Shaping a nanobody against an actinomycete chorismate mutase

An aspartate on a loop between two helical stretches marked the site, with a proline next to it and a patch of nonpolar side chains nearby. The target was a chorismate mutase from Actinomycetes, and the binder was a nanobody. All structures and binding outcomes here came from computation, and none was measured.

Target sequence: MLALRGATQVASNDPHEIVRATTELLRELVTRNALDPADLISIWFTASPDLTAAYPARAAREMGFVDVPLMCASEIDVPGGSPRAVRVLIHTHSARPRAEAAHVYLHGAASLRPDLVTGAPAGSVEA

Starting nanobody: DVQLQASGGGSVQAGGSLRLSCVASQNLSILYSMGWYRQVPGSQRERVALIFANFAFFAGSVEGRFTISRDNAKNSIYLQMNNLKPEDSAVYYCRARKKGRYWGQGTQVTVSS

The two are predicted to dock like this:
Amino acid sequence: MLALRGATQVASNDPHEIVRATTELLRELVTRNALDPADLISIWFTASPDLTAAYPARAAREMGFVDVPLMCASEIDVPGGSPRAVRVLIHTHSARPRAEAAHVYLHGAASLRPDLVTGAPAGSVEA
Amino acid sequence: DVQLQASGGGSVQAGGSLRLSCVASQNLSILYSMGWYRQVPGSQRERVALIFANFAFFAGSVEGRFTISRDNAKNSIYLQMNNLKPEDSAVYYCRARKKGRYWGQGTQVTVSS
């Protein structure tokens, strides 16, 4: 079993932006980890407290992940926390070791884990 | 019981193109993930492309060169391979998966320098 993390940041509390950015994040996690939807155990989404316009899990349902249990939660409102953030935690069947997990941090969220941004040159946050 | 028939392999010069086809014996729901895998002797099968619903995913080594499509009316998926390189030479397999896994027969792709 393997757990995968990801995060992204949206420009505003807008339902289209939340769903688009979450779709982008999920696509990168699937691609970089060679995931198969049939192996997914669960997908957990969190949103910073300033994101209220859509459930990030809507992105997964629209991508066709209808057999995978999905959960959304609001993050605790810790002062100084990152604004407009969507985070994801995936559990999947896998024989791959934890060290091979490709965690994905997009846009403003890349600054949270610079050690996990693979292949990016200095000053770049693109996938 | 799902049967898959892969075809379209062959030999091509580097820089050339090939199109692989995979036909299923029955209509598959959108809940099946469909994909192409390749294997070089002595190695494990490696995923090249996956299509799930209308979303496509590719291995980094083929990104931008390969495309995958599904034709549900013909129970088929296709892999368009452009700008082929010698390292793309392998036996290619199509696969359908939901709870069970179903594999097609291999089709050889050989890319010469």

Residues are numbered sequentially along each chain, without an antibody numbering scheme. In the starting model, the nanobody's S33 (CDR1), R95 and R97 (both CDR3) converged on the target's D36, while framework R47 hydrogen-bonded to the backbone of target A34 and L35. In CDR2, F52, F55 and F57 covered the neighboring surface. Each design introduced substitutions into the best nanobody so far, called the baseline, and was compared with it.

The first design combined F55D and A56N in CDR2. F55 had packed against target R27 and M63, and the backbone of A56 had hydrogen-bonded to R27. This binder matched the baseline in predicted binding and was not kept. D55 formed a salt bridge with R27 and N56 retained the backbone bond, but nanobody R97 lost its salt bridge to target D36. The new charge pair may only have offset what was lost.

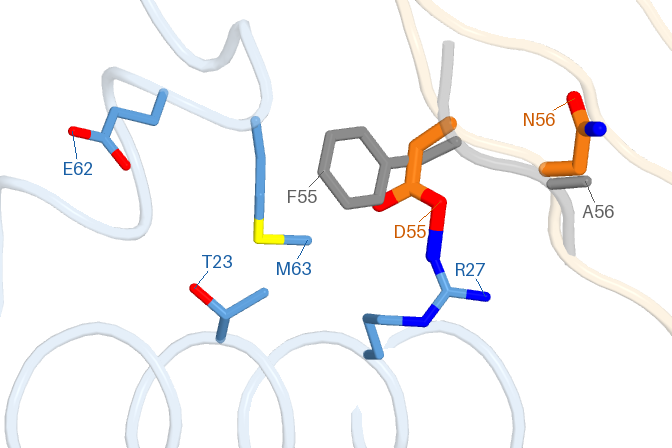
F55D and A56N near target R27 and M63, with old side chains gray, new ones orange and target residues blue, as in all close-ups. Dashes in these pictures mark polar contacts in a single prediction; the description keeps to bonds found in a majority of the models.

Next came S33E, replacing the serine bonded to target D36, with A56T, at the backbone contact with target R27. The predicted outcome was a large loss of affinity. No reliable complex emerged. A glutamate beside D36 would plausibly be repelled, although the threonine could also have contributed.

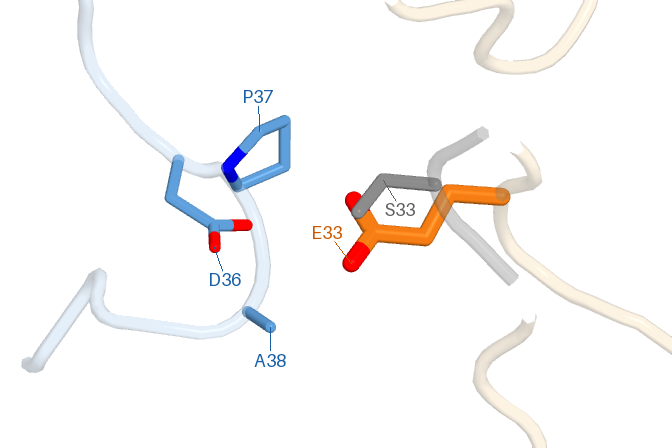
S33E beside target D36, P37 and A38.

F52G and F57Y altered two CDR2 rings, F52 having rested on target P37, G64 and F65, and F57 on target R27 and V30. Introduced into the baseline, they produced a large loss in predicted binding. The model found no dependable placement. Glycine removes an entire ring and loosens the backbone, making it the likelier cause, though it was not tested alone.

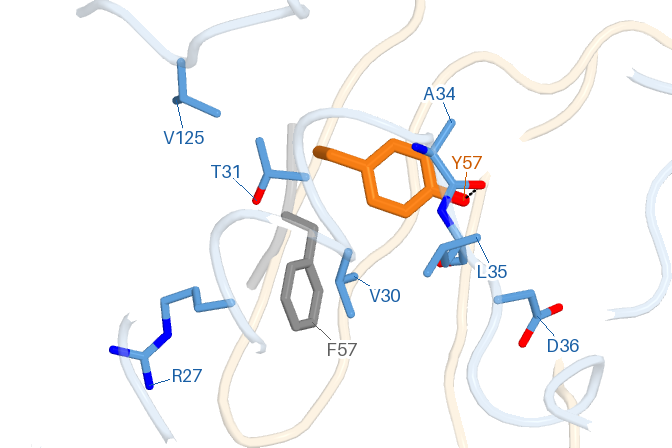
F57Y near target R27, V30 and T31.

S33R replaced the serine at target D36, while A53S changed a CDR2 alanine that grazed target M63. The verdict was greatly reduced predicted binding. The binding geometry was left uncertain. Arginine complements aspartate in charge, but it may have been too long for a spot already served by R95 and R97.

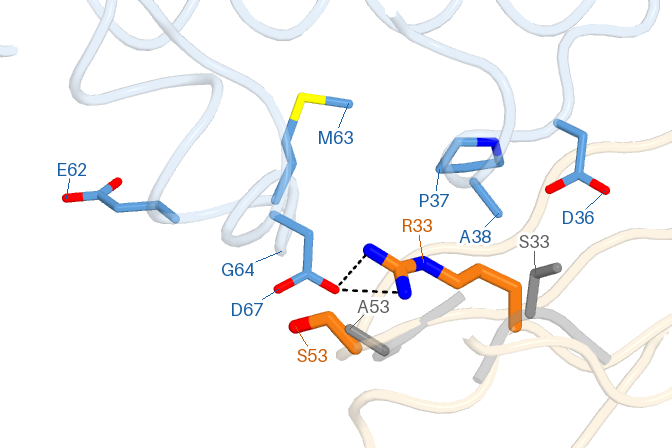
S33R and A53S with target D36, M63 and G64.

A53W enlarged that same alanine, and R97N replaced an arginine that had formed salt bridges with target D36 and D39 and leaned on A38. This nanobody fell far below the baseline in predicted binding. With no credible complex to inspect, crowding by tryptophan could not be separated from the shortening of residue 97.

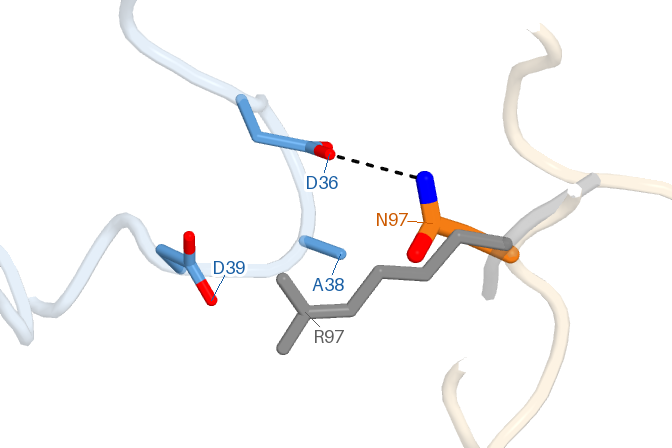
R97N beside target D36, A38 and D39.

F55L, on its own, exchanged the ring lying against target R27 and M63 for a branched aliphatic group. The prediction was essentially no change in affinity, so the baseline stayed. L55 still packed on M63 but no longer on R27, suggesting that the ring was dispensable at this stage.

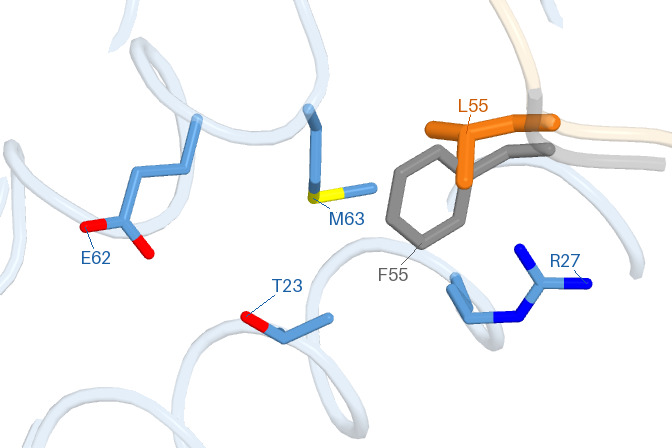
F55L near target R27 and M63.

L50R changed a CDR2 leucine that only brushed target L35 and P37, and A56V changed the alanine whose backbone held target R27. Together they produced a steep loss in computed binding. No trustworthy arrangement was found. A charge next to proline or a branched residue in the loop might have been responsible.

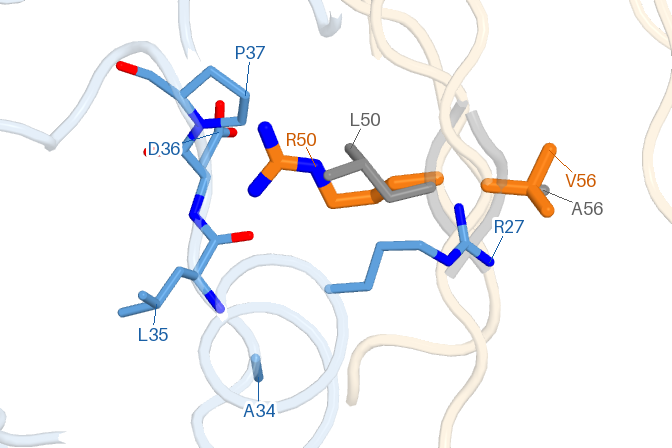
L50R and A56V near target R27, L35 and P37, with the variant laid onto the earlier design's pose.

L50W put a large ring at that light contact with target L35 and P37, while F55M replaced the ring on target R27 and M63. The computed verdict was sharply reduced binding. The nanobody could not be placed with any certainty. Since position 55 had tolerated both aspartate and leucine, the bulk of W50 was the more probable problem.

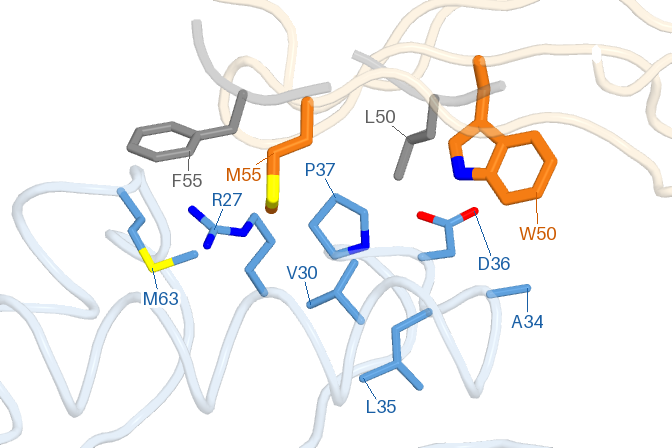
F55M and L50W near target L35, P37 and M63.

A56F was a single substitution at the residue whose main chain bonded to target R27. It underperformed the baseline in predicted binding. The backbone bond disappeared, and F56 merely skimmed target T31. Nanobody F55 gained packing on target V30 and F57 traded R27 for A34, while R47 lost its bond to L35 and its packing on A34. The ring apparently disturbed its neighbors without finding a seat itself.

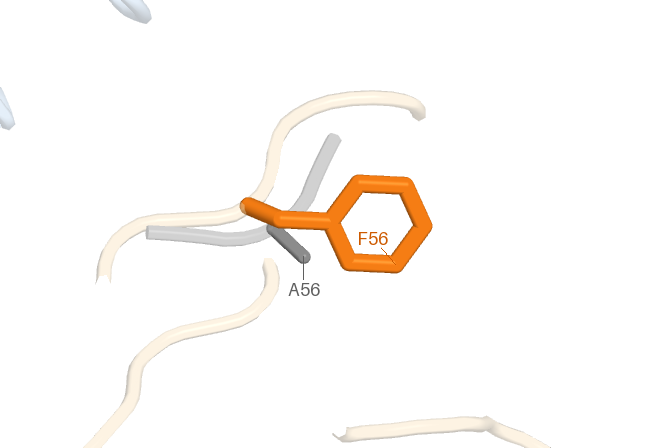
A56F, with the old binder laid onto the new pose and no target residue close enough to draw.

L50R was then paired with A53G, changing the residues that lightly touched target L35 and P37, and target M63, respectively. The predicted result was a loss of affinity. R50 bonded to the L35 backbone, G53 stayed marginal, and nanobody Y32 reached target A38, V66 and D67. However, nanobody R47 lost its bonds to A34 and L35, and F52 left target G64. The new arginine may have displaced the existing one.

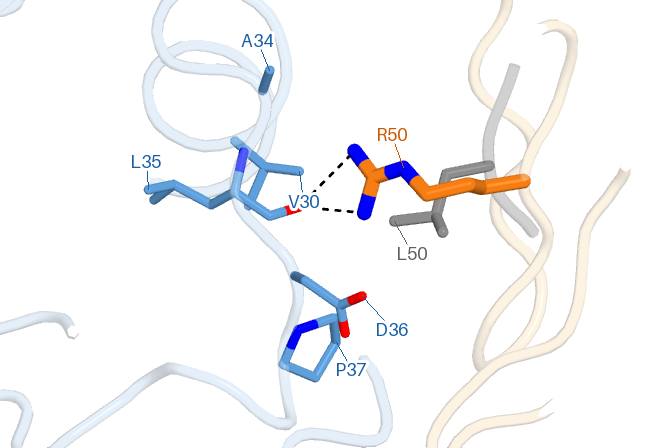
L50R beside target A34, L35 and P37.

R97H and R101S both lay in CDR3, where R97 had engaged target D36, A38 and D39, and R101 had no persistent target contact. They produced a gain in predicted binding and became the new baseline. H97 packed against both aspartates and hydrogen-bonded to D39. Nanobody L31 gained packing on target D67, and L50 on P37. The compact histidine may have allowed closer seating, although an indirect effect of S101 remained possible.

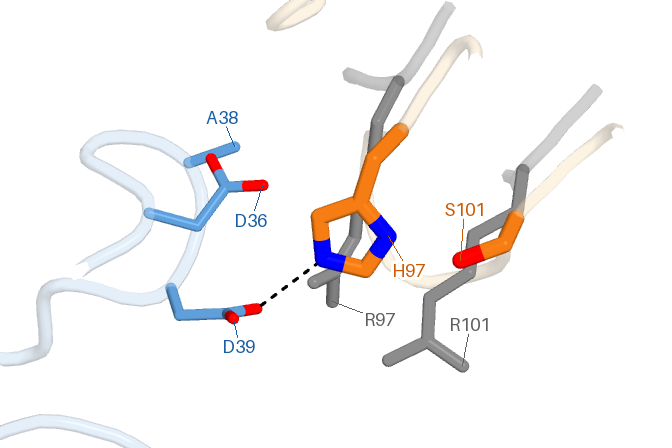
R97H and R101S, with target D36, A38 and D39.

H97Y then replaced the histidine lying against target D36 and D39. The verdict was much weaker predicted binding. The nanobody shifted, with Y97 lying on target P37, A38 and D67 and bonding to D67. Nanobody Y37 and R47 picked up D36, but S33 lost it, and the newly gained packing of L31 and L50 vanished. Tyrosine was probably too long for the histidine's place.

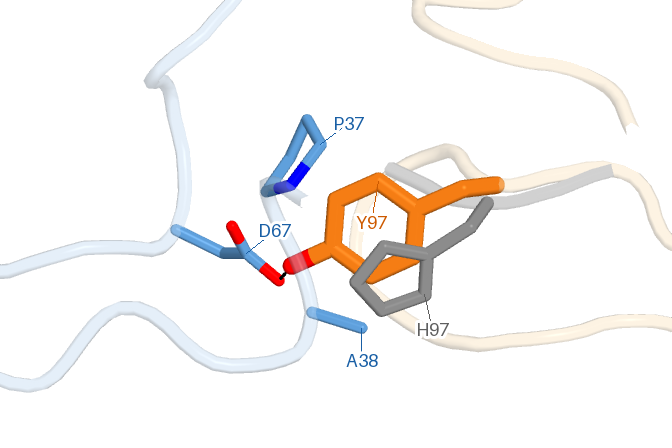
H97Y near target P37, A38 and D67, with the old binder laid onto the new pose.

A56Q and F57I changed adjacent CDR2 residues, one bonded through its backbone to target R27 and the other packed on R27 and V30. This binder outperformed the baseline in predicted binding, and both substitutions were carried forward. Q56 kept the backbone bond, and I57 packed on target V30 and T31. Nanobody F52 gained target A38 and V66, while N54 bonded to the G64 backbone. The loop seemed to settle more snugly, though neither substitution could be credited separately.

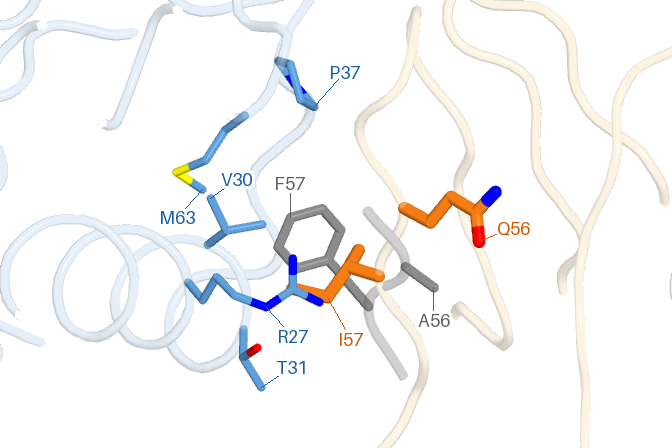
F57I and A56Q near target R27, V30 and T31.

F55Y added a hydroxyl to a ring that by now packed on target V30, P37, M63 and F65, with a backbone-to-backbone bond to M63. The predicted outcome was lower affinity. Y55 kept the packing, but that bond was lost, as were those from nanobody N54 to target G64 and from Q56 to R27. Fitting a hydroxyl into this nonpolar hollow probably nudged the loop out of alignment.

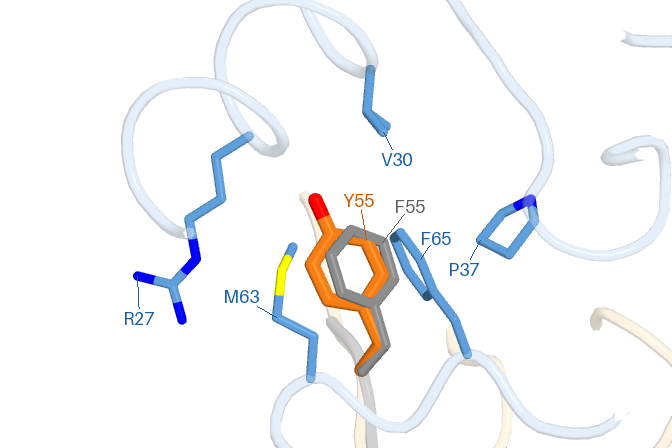
F55Y among target V30, P37, M63 and F65.

L31N, at the CDR1 leucine resting on target D67, was combined with F55Y in the same hollow. The pair produced a loss in modelled binding. N31 hydrogen-bonded to D67, but the same CDR2 bonds broke, and nanobody I57 left target T31. Tyrosine alone could account for the decline, and the new polar contact did not rescue it.

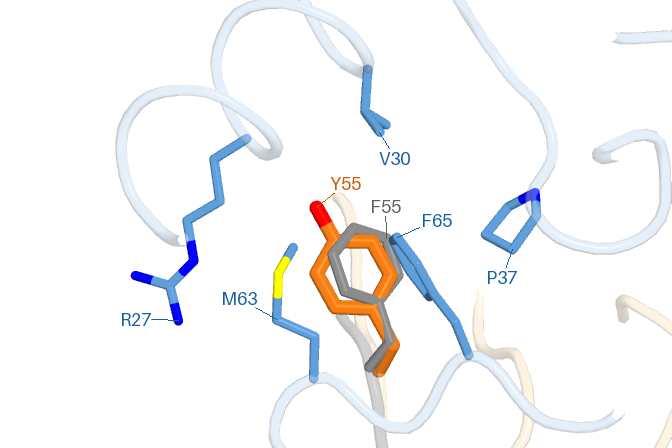
F55Y with target R27, V30, P37, M63 and F65.

H97Y was tried again, now alongside the altered CDR2, removing the histidine's contacts with target D36 and D39. The verdict was greatly diminished predicted binding. The nanobody moved, leaving Y97 on target A38. Nanobody Y32 gained target V66, but S33 lost D36, L31 lost D67 and F52 lost A38. Similar behavior in both backgrounds supported a size limit on rings at position 97.

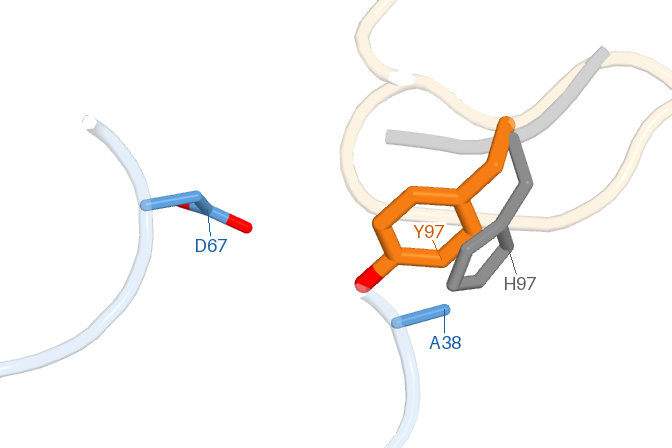
H97Y near target A38 and D67, with the old binder laid onto the new pose.

F52L replaced the ring spanning target P37, A38, F65 and V66, while N54R replaced the asparagine bonded to the target's G64 backbone. This design trailed the baseline by a wide margin in predicted binding. In a displaced complex, L52 lay on target P37, M63, G64 and F65, and R54 hardly reached E62 and M63. Nanobody S33 gave up target D36, which Y37 took, and F55 left P37. Either the smaller side chain or the lost hydrogen bond could have unseated the loop.

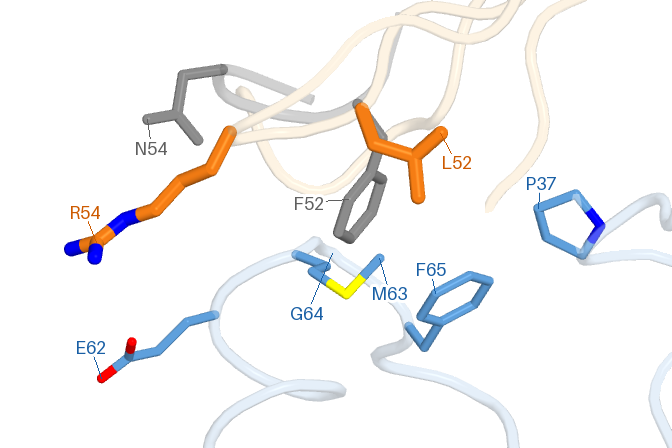
F52L and N54R near target P37, M63 and G64, with the old binder laid onto the new pose.

L50V shortened the leucine now packed on target D36 and P37, and R95S removed the salt bridge to D36. The prediction was a severe loss of affinity. No convincing complex remained. Leaving D36 without its charged partner was a plausible cause, though reduced packing may have added to it.

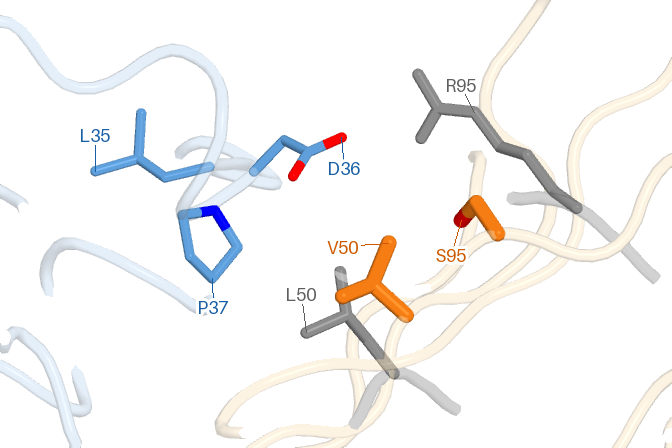
L50V and R95S beside target L35, D36 and P37.

A53N introduced an amide at the CDR2 alanine that by then packed on target V66. It produced a gain in predicted binding and was retained. N53 packed on target G64 and bonded to its backbone, while nanobody N54 moved its bond from G64 to the E62 backbone. Asparagine apparently had the right reach to satisfy exposed main chain, freeing its neighbor to bond further along.

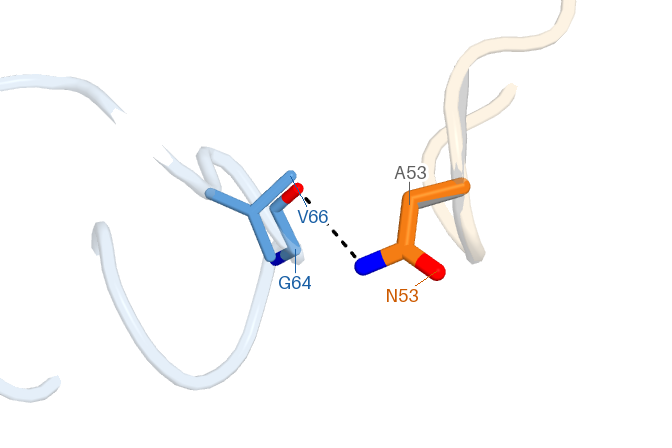
A53N beside target G64 and V66.

That design was the best overall. It carried A53N, A56Q, F57I, R97H and R101S, had a confidently modelled interface, and was predicted to bind far better than the starting nanobody.

Final nanobody: DVQLQASGGGSVQAGGSLRLSCVASQNLSILYSMGWYRQVPGSQRERVALIFNNFQIFAGSVEGRFTISRDNAKNSIYLQMNNLKPEDSAVYYCRAHKKGSYWGQGTQVTVSS

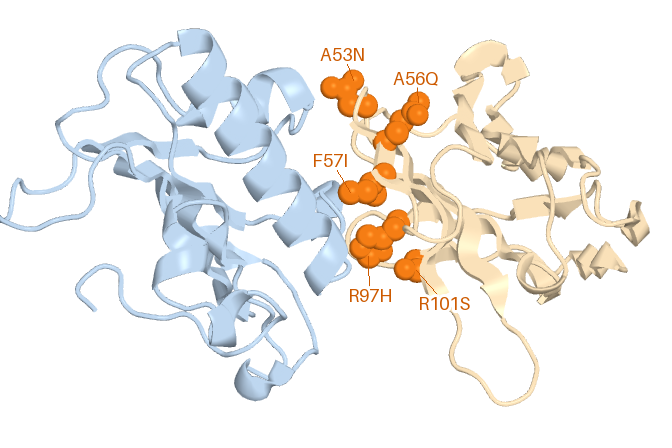
The final complex, with the target pale blue, the nanobody pale orange and side chains that differ from the start as orange spheres.

Against this target, the predictions favored surrounding D36 with a small hydrogen-bonding serine at nanobody position 33, an arginine at 95 and a histidine at 97 that also reached target D39. The nonpolar surface of target V30, P37, M63, F65 and V66 was best covered by phenylalanines at 52 and 55, flanked by leucine at 50 and isoleucine at 57. Exposed target backbone suited polar partners: asparagines at 53 and 54 for G64 and E62, and framework R47 for V30 and L35. Glutamine at 56 preserved the main-chain bond to target R27.

The clearest things to avoid were tyrosine at 97, tyrosine at 55 once that ring was enclosed, and phenylalanine at 56. Evidence from paired substitutions, and therefore less certain, also argued against long charged residues at 33, replacing L50, shrinking F52 and removing R95. Throughout, the predictions favored side chains that added contacts while leaving the surrounding hydrogen bonds satisfied.